The target is a DUF427 domain-containing protein.

Target sequence: MKAIWNNQIVAESANTIIIENNHYFPPESINPTYFKDSDTTSTCHWKGTANYKTIVVDGVANEDAAWYYANPSALAKGIAGYYAFWKGVKIES

Starting minibinder sequence: NNLEEVIAELEEQIEQIEEILEELAELEKENPEKADEIREIREILKESLKFIREDIRELKEEGKEPTPEAIFRKHSYKDFIEFIRIFRDEILQ

Backbone model:
């Protein structure tokens, strides 16, 4: 699986976990040069609090386009630190 | 899938969660060393039941979404239930 923003692969893994139709990419599978910290958070009723990152490729920013659970609930511990994508980030195999 | 089918599926999912909640209540008593973790998961299930029941109430009151497929995908808790079952099965080992 590949996550693509502005024609660049920002994450790539054969070992994504699919939850609620989202591909969760291992933390080692991202290209960290494309990711910036964000103060945005949200809460899932069963996975816990998600943190966000902004994706920037060649000066083109996609604010809060990635989320991850740094400290998920006991139910979601298997995706701790995994990244999922939205806001027009393309997911393809 | 029409609205009535979506509501019936959600009600069935509530029943599945309620059964697991009862099983976890017994497992909490039987497993003192894991009781705090089990209690945390039981609280997640209780909050999630409130969330799902509110979804059903909203569907019955509004009654009309653009398509049945859109309604069903928005209100599916299948992955959540699977993760709860995995947790229960890990305790039973």
């Amino acid at each position: 699986m590949k996550a693509i923003w502005n024609n660049q692969i920002v994450a790539e893994s054969a070992n994504t976990i699919i939850i609620e139709n989202n591909h969760y990419f291992p933390p080692e599978s991202i290209n960290p040069t494309y990711f910036k910290d964000s103060d945005t958070t949200s809460t899932c009723h069963w996975k816990g609090t998600a943190n966000y990152k902004t994706i920037v490729v060649d000066g083109v920013a996609n604010e809060d386009a990635a989320w991850y659970y740094a400290n998920p609930s006991a139910l979601a511990k298997g995706i701790a630190g995994y990244y999922a994508f939205w806001k027009g980030v393309k997911i393809e195999s | 899938n029409n609205l009535e089918e979506v509501i019936a599926e959600l009600e069935e999912q509530i029943e599945q969660i309620e059964e697991i909640l009862e099983e976890l209540a017994e497992l909490e008593k039987e497993n003192p060393e894991k009781a705090d973790e089990i209690r945390e998961i039981r609280e997640i299930l209780k909050e999630s039941l409130k969330f799902i029941r509110e979804d059903i109430r909203e569907l019955k009151e509004e009654g009309k979404e653009p398509t049945p497929e859109a309604i069903f995908r928005k209100h599916s808790y299948k992955d959540f239930i699977e993760f709860i079952r995995i947790f229960r099965d890990e305790i039973l080992q």

All structures and effects on binding described here are computed predictions, not measurements.

The first variant carries F80L, in helix 3 of the binder, and is a poorer predicted binder than the starting design. The original Phe80 rests against the target's His45, Trp46 and Leu75. With leucine, the binder cannot be placed reliably on the target, so there are no new contacts to explain the loss. The starting design remains the parent sequence, on which the next change is made.

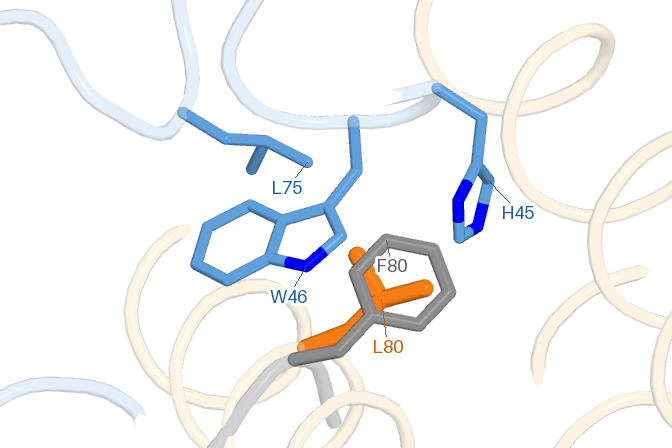
F80L beside target His45, Trp46 and Leu75, with the old side chain in gray, the new one in orange and target residues in blue. Dashes in these pictures mark polar contacts in a single prediction; the text counts only contacts that most of the models share.

With F83W, also in helix 3, predicted affinity falls sharply. The binder's Phe83 lies against target Ile19 and Trp46, whereas the tryptophan variant has no dependable modelled arrangement. The larger double ring may need more room than this site offers.

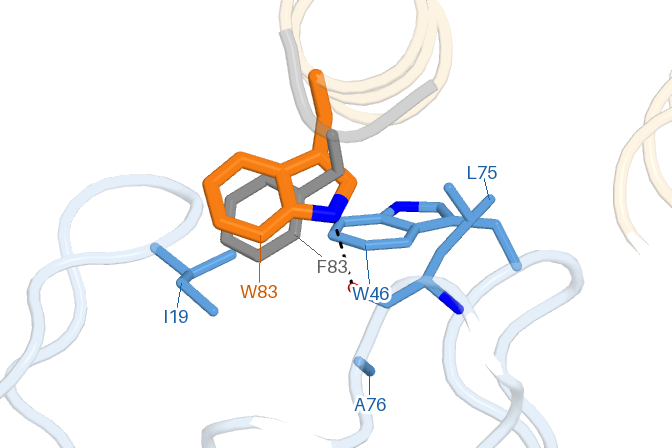
F83W with target Ile19, Trp46, Leu75 and Ala76.

F80Q puts a polar amide at binder position 80, and the variant comes out ahead in the prediction. Of the phenylalanine's three target partners, Gln80 keeps only Trp46. Elsewhere, binder Tyr77 leaves target His45, binder Glu47 meets it, and binder Glu40 settles against target Ala74, hydrogen bonding to its backbone. The benefit may therefore come from a better seating of helix 2. This variant becomes the parent sequence.

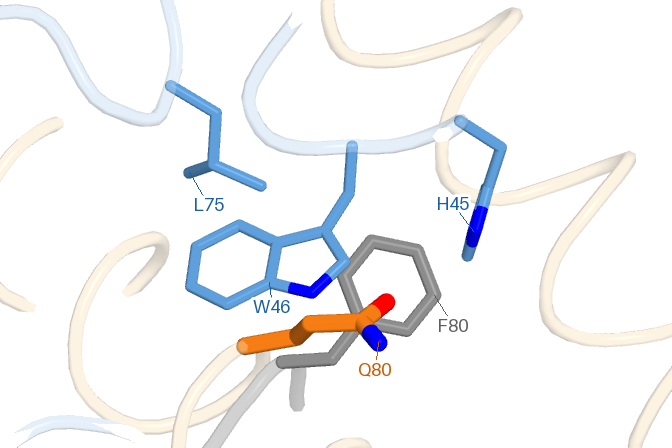
F80Q with target His45, Trp46 and Leu75.

The I44E variant, altered in helix 2, is expected to be a much weaker binder. In the parent sequence, Ile44 nestles against the target's Trp46 and Leu75, but glutamate gives no trustworthy complex. A likely reason is the cost of taking a charged group out of water and placing it against two hydrophobic side chains.

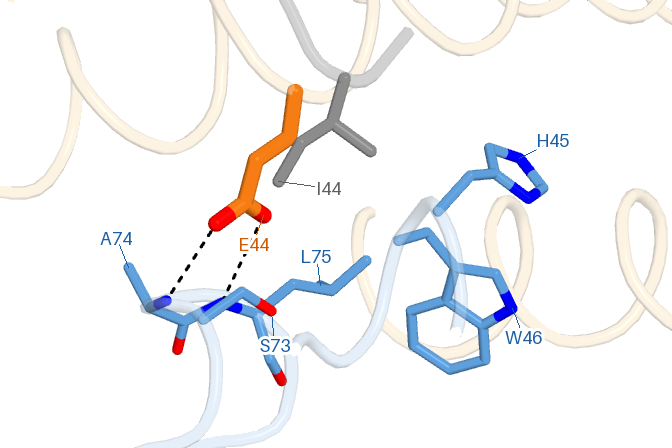
I44E among target His45, Trp46, Ser73, Ala74 and Leu75.

Q80A trims the binder's glutamine to a methyl group and is predicted to diminish binding greatly. Gln80 leans on target Trp46, and with alanine the binder's placement becomes uncertain. Alanine is probably too short to supply that contact, although the leucine variant suggests that filling space is not enough by itself.

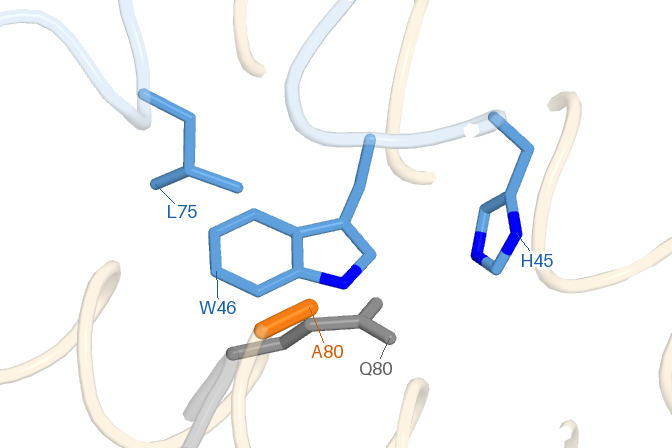
Q80A with target His45, Trp46 and Leu75.

F83L leaves predicted affinity about where it was. The binder's Leu83 gives up target Ile19 but still touches Trp46 and Leu75, and binder Gln80 now reaches that same leucine. An aromatic ring appears to be optional at position 83. With no clear gain, the parent sequence keeps Phe83.

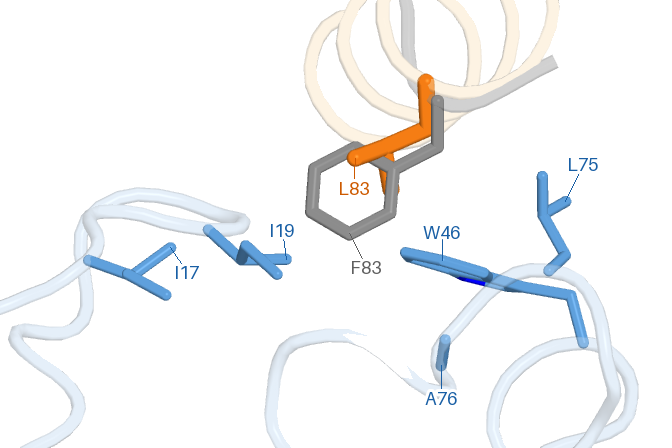
F83L among target Ile17, Ile19, Trp46, Leu75 and Ala76.

In helix 2, E40L yields a far poorer predicted binder. The binder's Glu40 touches target Ala74 and hydrogen bonds to its backbone, while the leucine variant finds no convincing position on the target. Leucine's side chain cannot form hydrogen bonds, and a bulky nonpolar group may be a poor neighbor for this stretch of polar loop backbone.

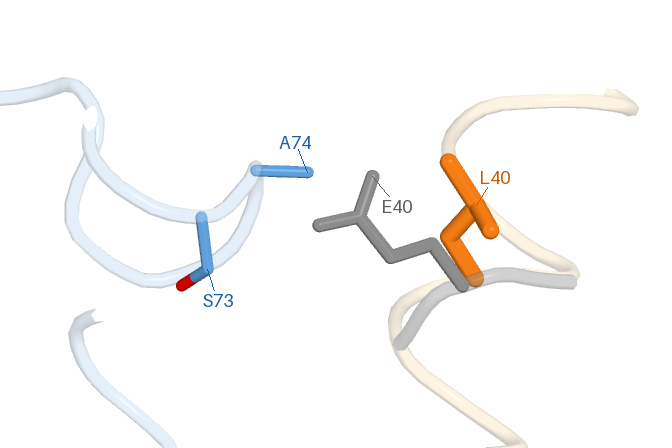
E40L next to target Ser73 and Ala74.

With H75Q, in helix 3, predicted affinity rises steeply. The binder's His75 has no consistent target partner, and Gln75 only grazes the target's Glu20 and Asn21. A flexible amide may suit this polar loop better than a ring, but such faint contacts do not account for the size of the gain. H75Q is carried into the parent sequence.

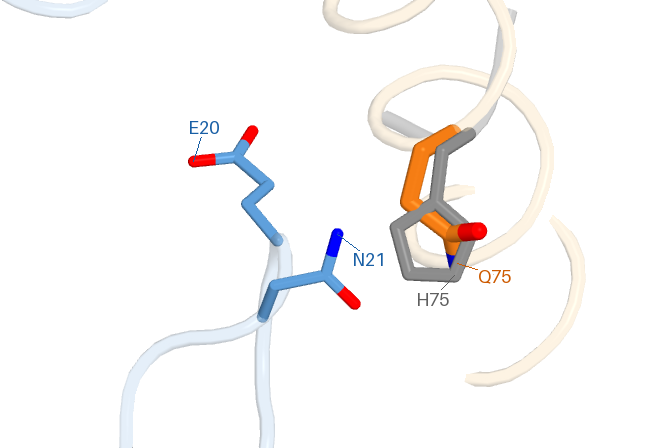
H75Q next to target Glu20 and Asn21.

The next variant combines E82R and I84A in helix 3, and is expected to be a stronger binder. Binder Glu82 makes no lasting contact with the target, whereas the longer Arg82 hydrogen bonds to the backbone of Ile18 in a target strand. Binder Ile84 sits against target Leu75, which Ala84 hardly reaches. The binder's Glu40, Gln75 and Asp79 also gain contact with target Ser73, Glu20 and Trp46, respectively. Neither change is tested alone, so the credit cannot be divided, and both join the parent sequence.

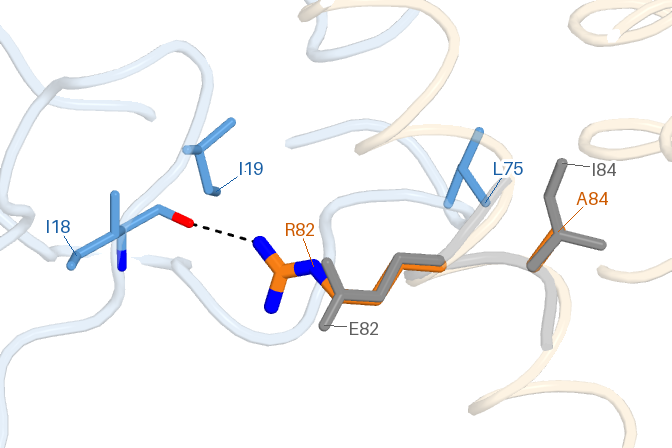
E82R and I84A with target Ile18, Ile19 and Leu75.

Q75Y comes out behind in the prediction. The binder's Gln75 now rests against target Glu20, but tyrosine holds no steady contact there. Histidine behaves similarly, which suggests that a rigid ring has trouble meeting this loop. Gln75 stays.

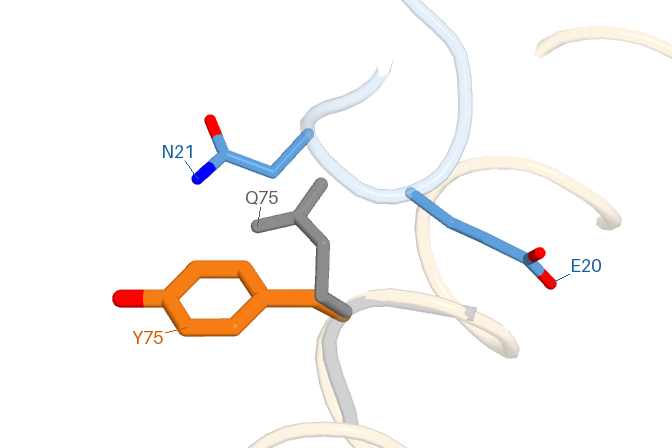
Q75Y next to target Glu20 and Asn21.

D79I, one turn along helix 3, is predicted to diminish binding substantially. Both side chains touch target Ile19 and Trp46, but only the binder's original Asp79 hydrogen bonds to the backbone of target Glu20. The variant also loses binder Gln75's contact with that glutamate and binder Arg82's bond to target Ile18. Aspartate seems to anchor a group of polar interactions that hydrophobic contact cannot replace.

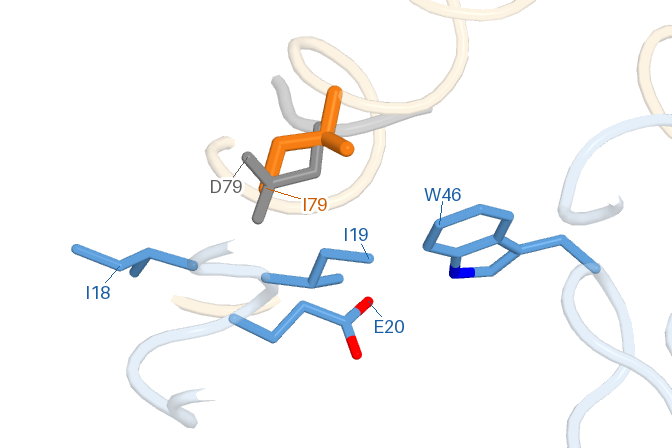
D79I among target Ile18, Ile19, Glu20 and Trp46.

Toward the end of helix 3, F87E makes little difference to predicted affinity. The binder's Phe87 lies along target Lys77, and glutamate keeps that contact while adding a salt bridge. Meanwhile, binder Gln80 loses touch with target Leu75. These effects may cancel, and salt bridges exposed to water often contribute little. The change is not kept.

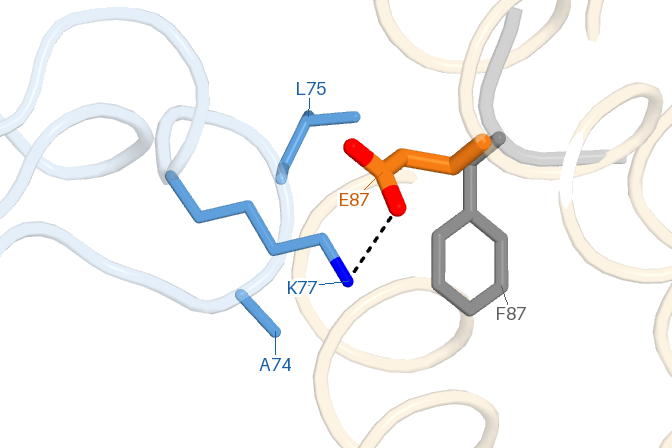
F87E with target Ala74, Leu75 and Lys77.

E40S comes out roughly level with the parent sequence in the prediction. Binder Glu40 contacts target Ser73 and Ala74 and bonds to the latter's backbone, while serine merely brushes Ala74. That hydrogen bond thus looks dispensable, and the E40L result more likely reflects what leucine introduces. Glu40 is retained.

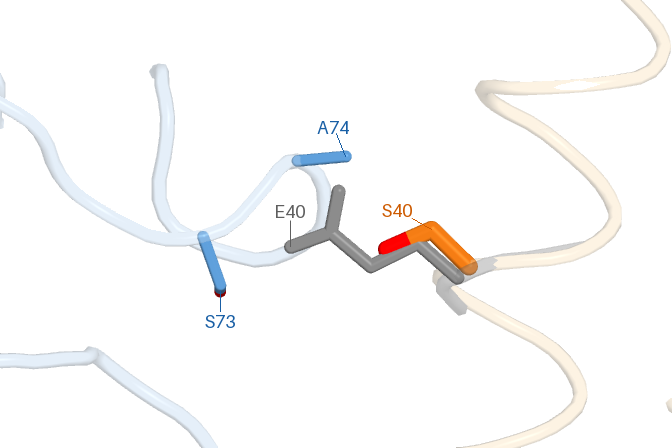
E40S next to target Ser73 and Ala74.

At the same position, E40Y makes predicted affinity fall. Tyrosine still lies against target Ser73 and Ala74, but the backbone hydrogen bond disappears, as does binder Gln80's contact with target Leu75. Since serine manages without the bond, the more plausible problem is a bulky, largely nonpolar side chain.

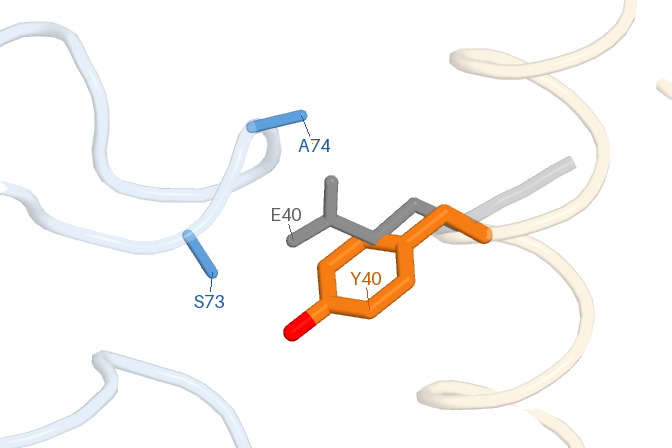
E40Y next to target Ser73 and Ala74.

The I44Y variant is a much poorer predicted binder. Compared with the binder's Ile44, tyrosine keeps target Trp46 but exchanges Leu75 for His45 and Ser73. Binder Glu40 also parts from target Ser73, and binder Asp79 from target Trp46. Taken with I44E, this points to a site that suits a compact hydrophobic residue, where a larger one disturbs the surrounding fit.

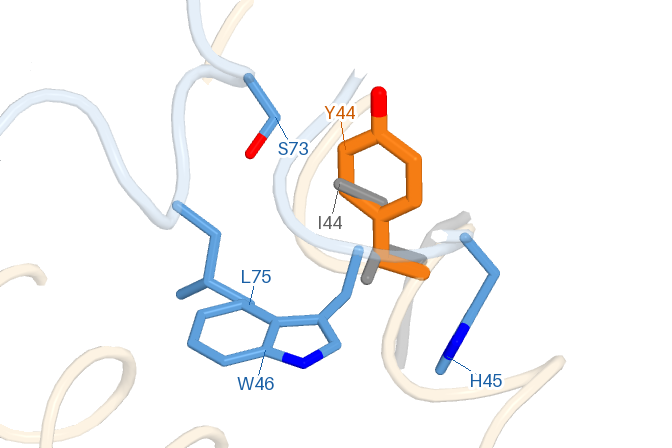
I44Y among target His45, Trp46, Ser73 and Leu75.

Farther along helix 2, F51S leaves predicted affinity essentially unchanged. The binder's Phe51 touches target His45, whereas serine has no persistent partner, and binder Glu47 loses its contact with the histidine too. These two contacts apparently add little. The parent sequence stays as it is.

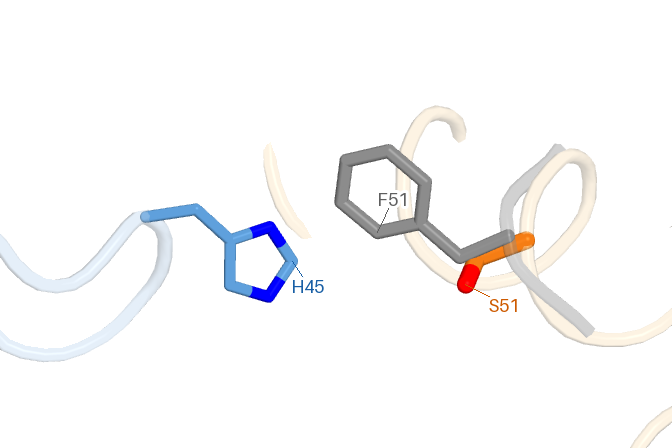
F51S beside target His45.

I41Y, also in helix 2, comes out far behind in the prediction. Like the binder's Ile41, tyrosine sits against target Ala74 and Leu75, and it adds a hydrogen bond to the Ala74 backbone. However, binder Glu37 loses target Ala74 and binder Glu40 loses target Ser73. The ring may wedge this part of the helix away from the loop, costing more than the new bond returns.

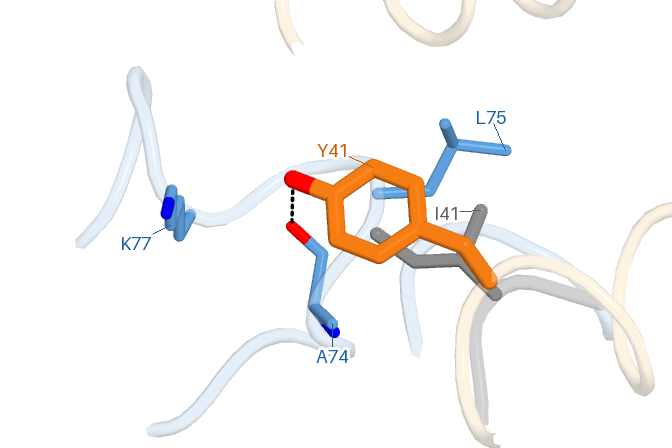
I41Y with target Ala74, Leu75 and Lys77.

The F83N variant is expected to bind about as well as the parent sequence. Binder Phe83 touches target Ile19, Trp46, Leu75 and Ala76, while asparagine keeps only Leu75 and hydrogen bonds to its backbone. Binder Glu90 gains a salt bridge with target Lys77, and binder Asp79 loses target Ile19. The new polar interactions may offset the lost hydrophobic contact. The change is not carried forward.

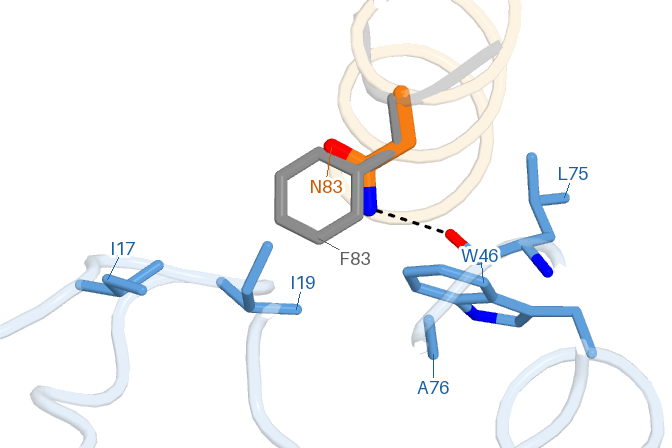
F83N among target Ile17, Ile19, Trp46, Leu75 and Ala76.

The best design overall carries H75Q, F80Q, E82R and I84A, and is expected to be a much stronger binder than the starting design.

Final sequence: NNLEEVIAELEEQIEQIEEILEELAELEKENPEKADEIREIREILKESLKFIREDIRELKEEGKEPTPEAIFRKQSYKDQIRFARIFRDEILQ

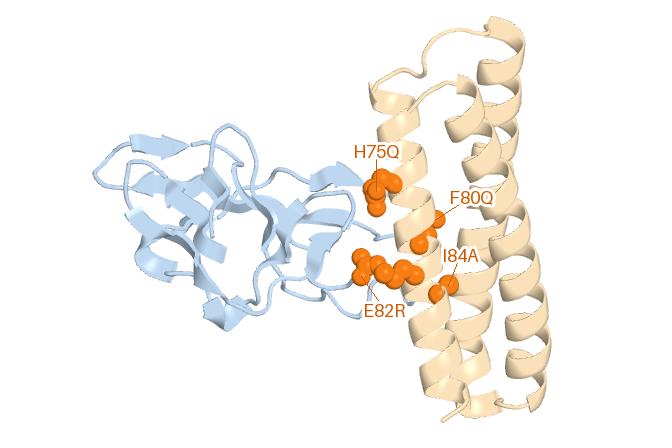
The whole final complex, with the target in pale blue, the binder in pale orange and the side chains that differ from the start as orange spheres.

Against this target, the predictions favor a binder that covers the hydrophobic loop residues Trp46 and Leu75 while offering polar groups to the stretch from Ile18 to Glu20. On binder helix 2, Ile41 and Ile44 appear to carry the hydrophobic contact, and both are best kept compact and nonpolar. On helix 3, the predictions favor Asp79 for its bond to the backbone of target Glu20, Gln75 beside that same residue, and Gln80 against target Trp46 and Leu75. Binder Arg82, which reaches the backbone of target Ile18, is favored as a pair with Ala84.

Other binder positions allow more freedom: serine at 40 or 51, leucine or asparagine at 83, and glutamate at 87 each leave predicted affinity about the same. The predictions argue against tyrosine at 41 or 44, tryptophan at 83, histidine or tyrosine at 75, and leucine or tyrosine at 40. They also disfavor a negative charge at 44, leucine or alanine at 80, and trading the hydrogen bond of Asp79 for a purely hydrophobic side chain.